A phenylalanine on one of the target's helices, with a tryptophan right beside it, sits at the heart of the site we are looking at today. The target is a zinc finger protein from Saccharopolyspora, possibly just one domain of it, and our binder is a nanobody, numbered sequentially along its chain.

Here is the target: MFIRSAGPVAYWRPAQGERHALSPEQRPYPGQAREALCGLRLTVTEPTDCDWFAETCSDCLVRAKALRDAREQA

And here is the starting nanobody: QVQLQESGGGLVQPGGSLRLSCAASGRTISDAILSWFRQAPGKEREFVAVARLSDGSTFYADSVQGRFTVSRDDAKNTVYLQMNSLKPEDTAVYYCAIVYFEEDDFPEKYWGQGTQVTVSS

The predicted pose of the binder on its target:
């Protein structure tokens, strides 16, 4: 089975000084253990407003853009 | 796409005041988070203040708490940083930046080009 509906390609969350992409199958919540698209294991936090200005993880960005592009071509 | 332009910087004596402006064009900023950062020569950029523009909540770095205040003029799509009781250590290029944190696919950040503040006797 495949997912055809338009939902998020990824959920972005600040962790360890960078913003990381999480897969969209489950909306992240504080305290949840996740693995970012780049492979980093992280615990989801409740981000502060300034956490959203952290640098974007380059691997996460590449992978999220690839998923968006594949969805648009499909 | 949003363009940000800072203005209002200049040379001021210790104890003086300045008001910086961050004017946005291209998109309303009413649902953005806006932050002020500063960078002194040879140092890393540091956080100064942040405002969640949807509800007006603010947070300040300890070094400026009580001296700096964020405000806004929605008609001009502009945010201000009022800087009072300025000290030589406040000397830096000041940048405004915004993010629209509700974008689940790819959060975009927009930066202004900076305005110089120099506090010197």

Every structure and binding outcome you will meet is a computational estimate, and none has been measured.

That phenylalanine is F53, and its neighbor is W52. The binder surrounds F53 with I33 and S35 from CDR1, F37 from the framework, and A97, V99 and K109 from CDR3. Nearby, the binder's F47, V50 and R52 cover the target's D49 and C50, while CDR3 reaches out toward the target's V9, W12, L61 and K65. Each step edits the best design so far and is judged against it.

We begin in CDR3. With A97R, affinity for the target will probably fall a long way. The alanine's methyl group rests against the target's F53, and with arginine there, no reliable bound arrangement emerges. A long, charged side chain presumably cannot fit into so tight and oily a space, so we keep alanine.

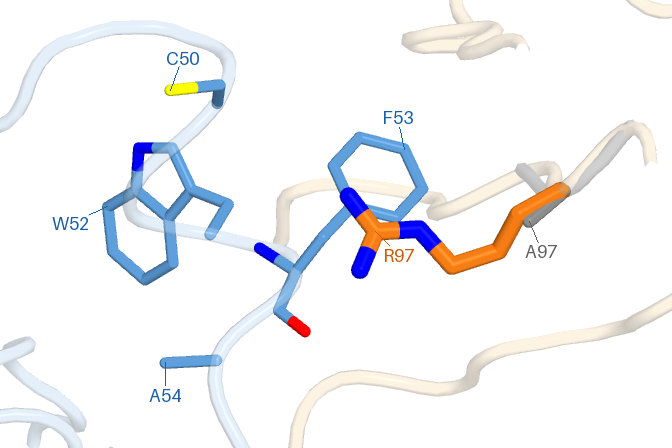
A97R, laid onto the earlier design's pose near target C50, W52, F53 and A54, with the old side chain gray, the new one orange and the target's residues blue. Throughout, dashed lines are the polar contacts of just the one model drawn; the description keeps to bonds found in a majority of the models.

Swap in K109F, also in CDR3, and we get a weaker predicted binder. The lysine lies close to the target's R19, another positive charge, but it also leans on R19 and F53 and hydrogen-bonds to the backbone of F53 and A54. Phenylalanine cannot make those bonds, and the complex becomes uncertain. They seem to be worth more than relief from the repulsion, and lysine stays.

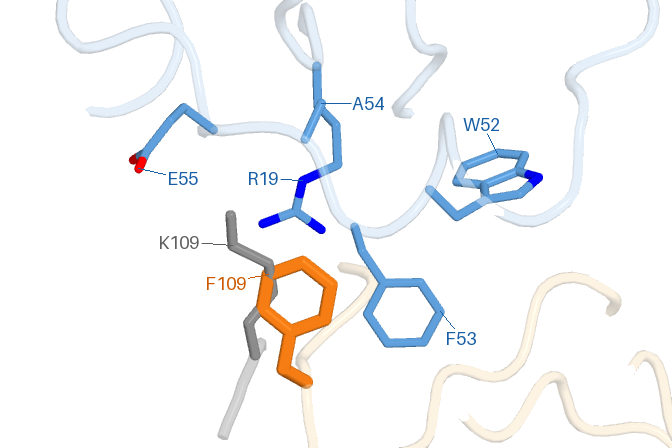
K109F beside target R19, F53 and A54.

Now take two CDR3 edits together, E103D and F106Y. This binder is predicted to bind more strongly than the best design so far. Position 103 has no lasting contact with either side chain. At 106, phenylalanine lay against the target's L61 and K65, whereas tyrosine meets W12, T56 and L61 and hydrogen-bonds to R19 and T56. The binder's P107 also picks up target W52. The resettled ring is a plausible explanation, though this step cannot divide the credit between the edits. We carry both forward.

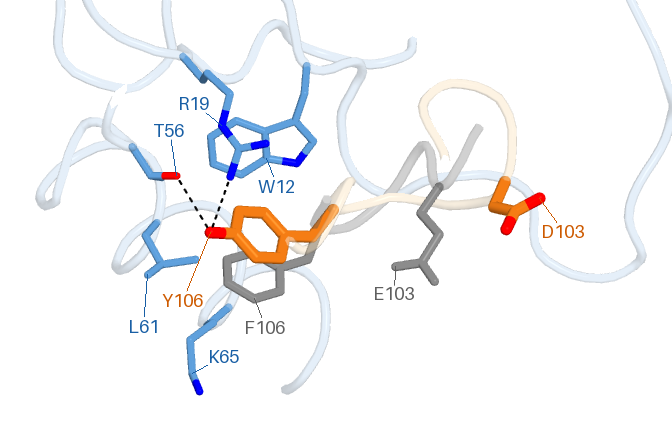
F106Y and E103D, with target W12, R19, T56, L61 and K65.

R52P, in CDR2, is predicted to lower affinity sharply. The arginine lies along the target's D49 and forms a salt bridge with it, while proline hardly reaches it. Farther off, the binder's D105 loses its hydrogen bonds to target V9 and W12. Losing the charge pair probably hurts, and proline may distort the backbone too. We keep arginine.

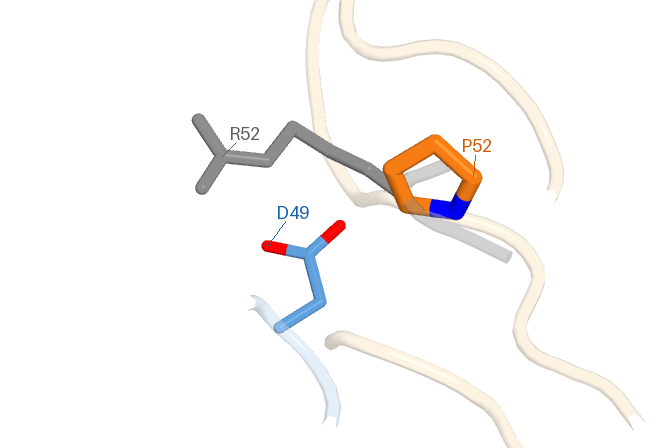
R52P next to target D49.

The model suggests that Y106L leaves affinity lower than before. Of the tyrosine's partners on the target, leucine keeps only L61, and the binder's P107 comes away from W52. Leucine is hydrophobic, but it apparently lacks the reach of a flat ring across this patch. Tyrosine remains.

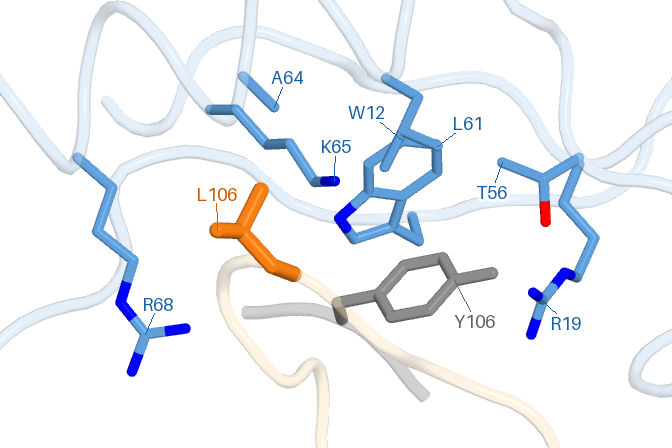
Y106L among target W12, R19, T56 and L61.

With V50Y in CDR2 and K109W in CDR3, affinity will probably drop steeply. The valine sat against the target's D49 and C50, and the lysine bonded to the backbone of F53 and A54. With bulky rings at both positions, the binder finds no convincing placement. Crowding or the lost bonds could be responsible, and we cannot single out either edit. Both are dropped.

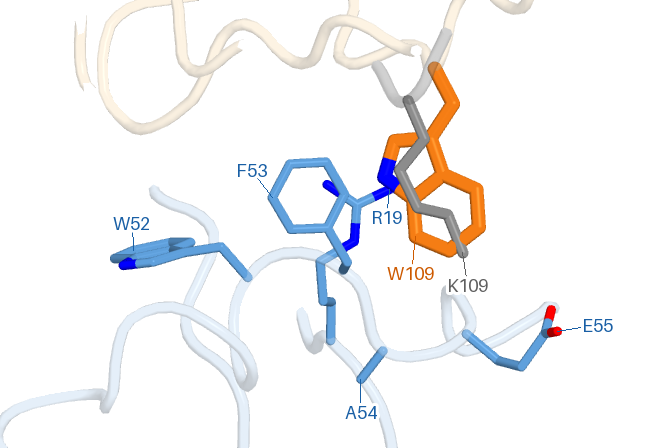
K109W near target R19, F53 and A54.

Put in V99M, and the binder is expected to end up much weaker. This CDR3 valine nestles against the target's W52 and F53, and with methionine the docking is no longer dependable. Both side chains are hydrophobic, so I would suspect shape, with a short, branched group fitting where a longer one does not. Valine stays.

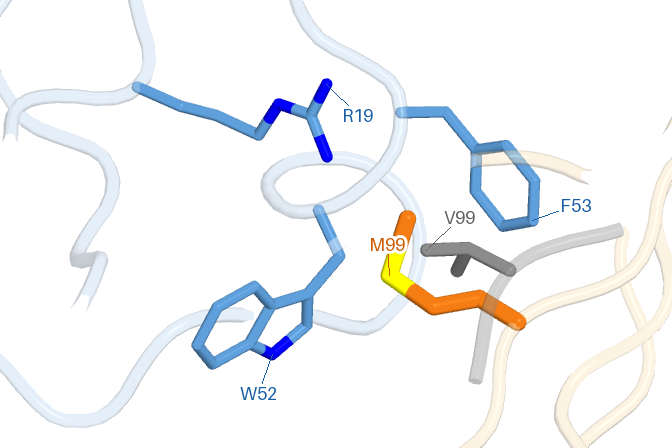
V99M beside target W52 and F53.

Next is P107F, again in CDR3. This binder is computed to bind far more weakly than the best design so far. Proline touches the target's W12 and W52, and its backbone hydrogen-bonds to R19. Phenylalanine keeps W12 and reaches R68 but gives up the rest. Although the binder's Y106 gains W52, its V50 leaves target C50 and its D105 loses its bonds to V9 and W12. Such scattered changes suggest that proline holds the loop in shape, and we retain it.

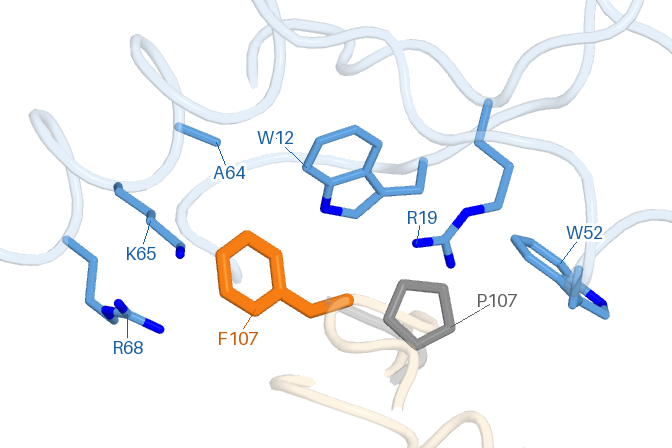
P107F with target W12, R19, W52 and R68.

In CDR1, I33Q comes out as strongly affinity-lowering in the prediction. Isoleucine spans the target's D49, W52 and F53, while the glutamine variant has no trustworthy bound structure. A polar amide is probably a poor cover for those aromatic rings, so isoleucine stays.

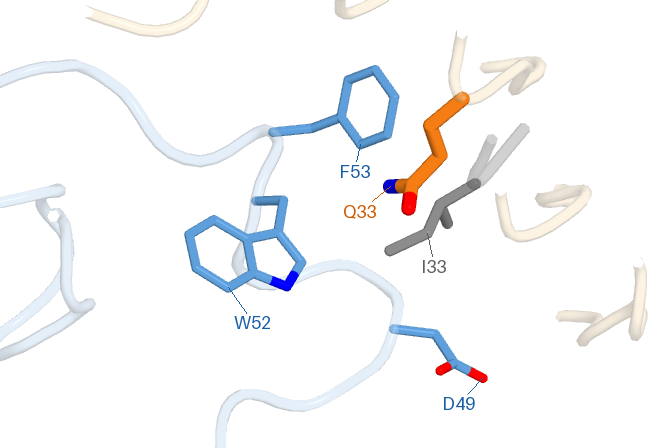
I33Q facing target D49, W52 and F53.

The model suggests that V99P leaves affinity far lower than before. Once again, valine's fit against the target's W52 and F53 gives way to an uncertain complex. Proline is compact, but it restricts the backbone and removes an amide hydrogen. Together with methionine, it suggests that this position needs quite a particular geometry. We keep valine.

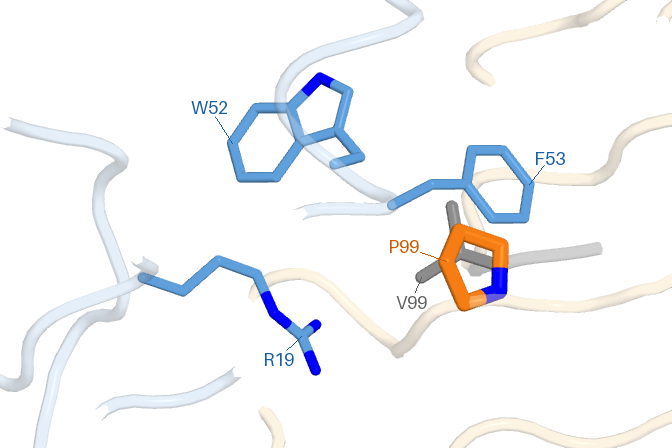
V99P near target W52 and F53.

If we make Y106G, affinity will probably fall heavily. The side chain that joined the target's W12, R19, T56 and L61 is gone, and no clear binding mode survives. Glycine likely leaves a gap and loosens the loop as well. Tyrosine is retained.

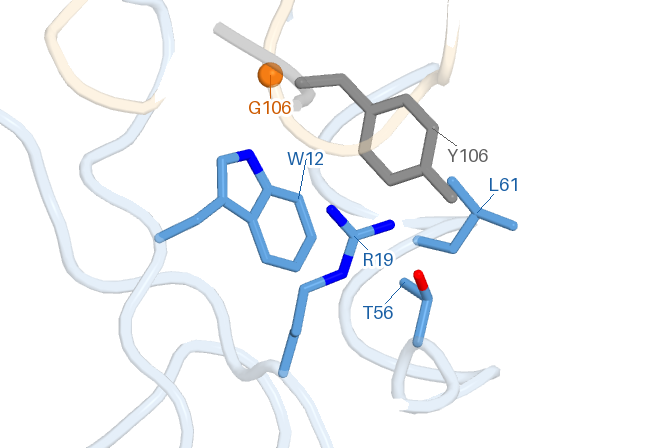
Y106G with target W12, R19, T56 and L61.

Swap in S35I in CDR1 along with Y106F, and the predicted binder is much weaker. Isoleucine touches the target's F53, as serine did, but the binder's F37 loses its contact with that ring. F106 keeps target W12 and L61, leaves T56 and R19, and turns toward A64, K65 and R68, while the binder's P107 trades W52 for R19. Extra bulk at 35 may push the partners out of register, though the edits are not separated here. Neither goes forward.

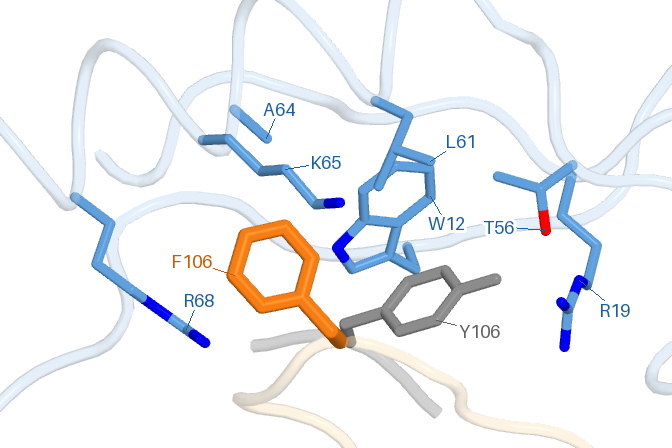
Y106F among target W12, T56, L61, A64, K65 and R68.

Now D55T, in the binder's CDR2. This design is predicted to bind more strongly than the best design so far. Neither aspartate nor threonine holds on to the target, and the binder's D105 actually loses its contact with P8 and its hydrogen bonds to V9 and W12. The contacts do not explain this gain. We carry T55 forward.

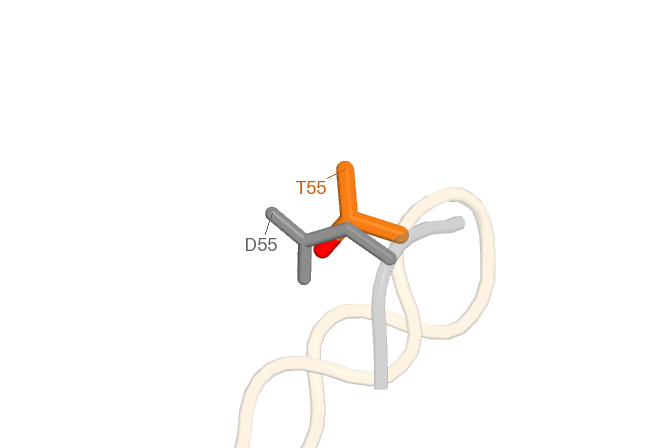
D55T, with no target residue close enough to be drawn.

Back in CDR3, F101P is predicted to enhance affinity. Phenylalanine rests on the target's W52, and so does proline, so the contacts alone give no reason. Proline rings often sit well on tryptophan, and a stiffer loop may cost less to order on binding, but that is an inference. P101 joins the design.

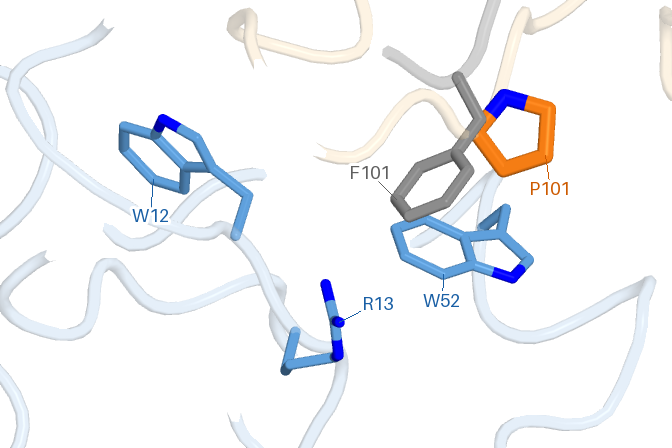
F101P near target W12, R13 and W52.

The model suggests that Y106W leaves affinity much lower than before. Tyrosine lies among the target's W12, R19, T56 and L61. Tryptophan keeps only L61 and shifts toward A64 and K65, the hydrogen bonds vanish, and the binder's P107 loses W52. The double ring seems too large for the tyrosine's niche, so tyrosine stays.

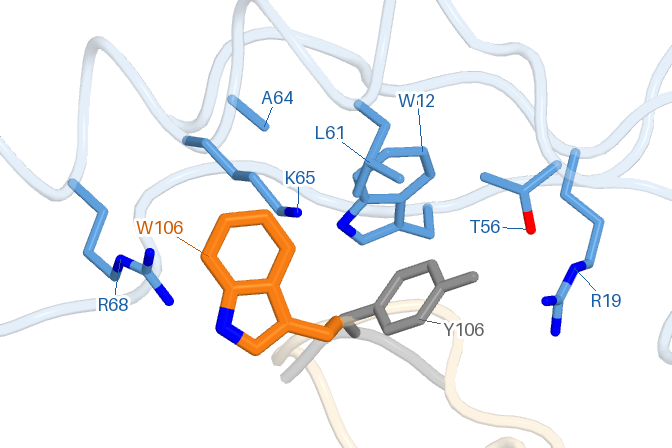
Y106W with target W12, R19, T56, L61, A64 and K65.

With Y106F on its own, affinity will probably stay about where it is. Phenylalanine now lies against the same target residues as tyrosine, lacking only the hydrogen bonds to R19 and T56. So in this background the ring's size and placement seem to matter more than the hydroxyl, and we should be wary of crediting those bonds for the earlier gain. It also points suspicion at S35I in the earlier pair, although the design has changed since then. We keep tyrosine.

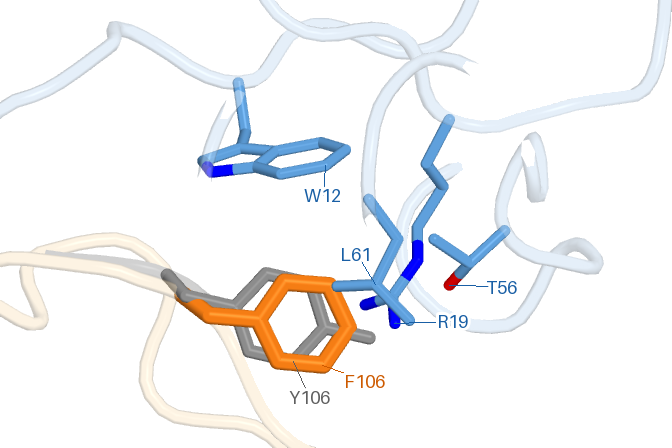
Y106F beside target W12, R19, T56 and L61.

Swap in D105Y, next door in CDR3, and we get a stronger predicted binder. By now the aspartate only grazes the target's P8 and W12. Tyrosine lies against V9, A64, K65 and R68 and makes a backbone hydrogen bond to W12, while the binder's D104 gains a backbone-to-backbone bond with V9. The ring probably helps by covering small hydrophobic groups and the carbon stems of lysine and arginine. We keep Y105.

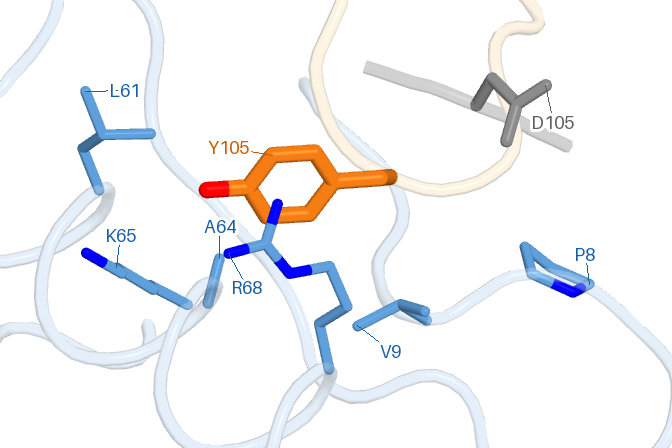
D105Y with target P8, V9, A64, K65 and R68.

That gives us the best design overall, carrying D55T, F101P, E103D, D105Y and F106Y. It is predicted to bind far better than the starting nanobody, and its modelled interface is confident, with an added salt bridge between the binder's E102 and the target's R27.

Here is its sequence: QVQLQESGGGLVQPGGSLRLSCAASGRTISDAILSWFRQAPGKEREFVAVARLSTGSTFYADSVQGRFTVSRDDAKNTVYLQMNSLKPEDTAVYYCAIVYPEDDYYPEKYWGQGTQVTVSS

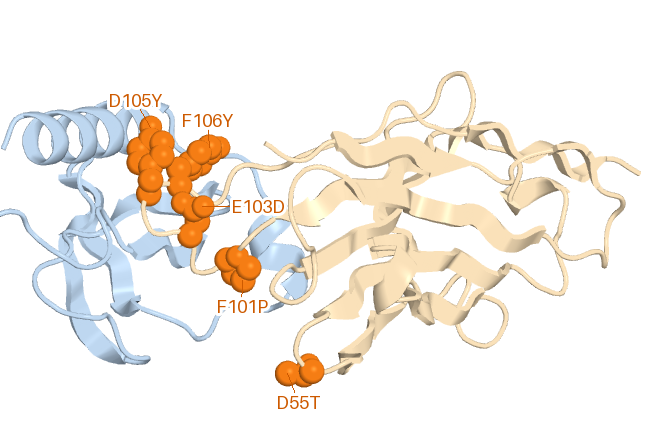
The whole final complex, with the target pale blue, the binder pale orange and the side chains that differ from the start as orange spheres.

So what does this target want? Around its W52 and F53, the predictions favor a close, mostly hydrophobic fit from the binder's I33, F37, A97 and V99, with a small serine kept at 35. They favor arginine at 52 to pair with target D49, and lysine at 109 to bond to the target's backbone, despite the like charge nearby. Along CDR3 they favor proline at 101 and 107, tyrosine at 105 against the helix bearing K65, and tyrosine or phenylalanine at 106 between W12 and L61. Threonine at 55 is favored too, for no visible reason. What they discourage is longer or more polar side chains against the target's aromatic pair, proline at 52 or 99, a ring at 109, and anything much smaller or larger than a single ring at 106.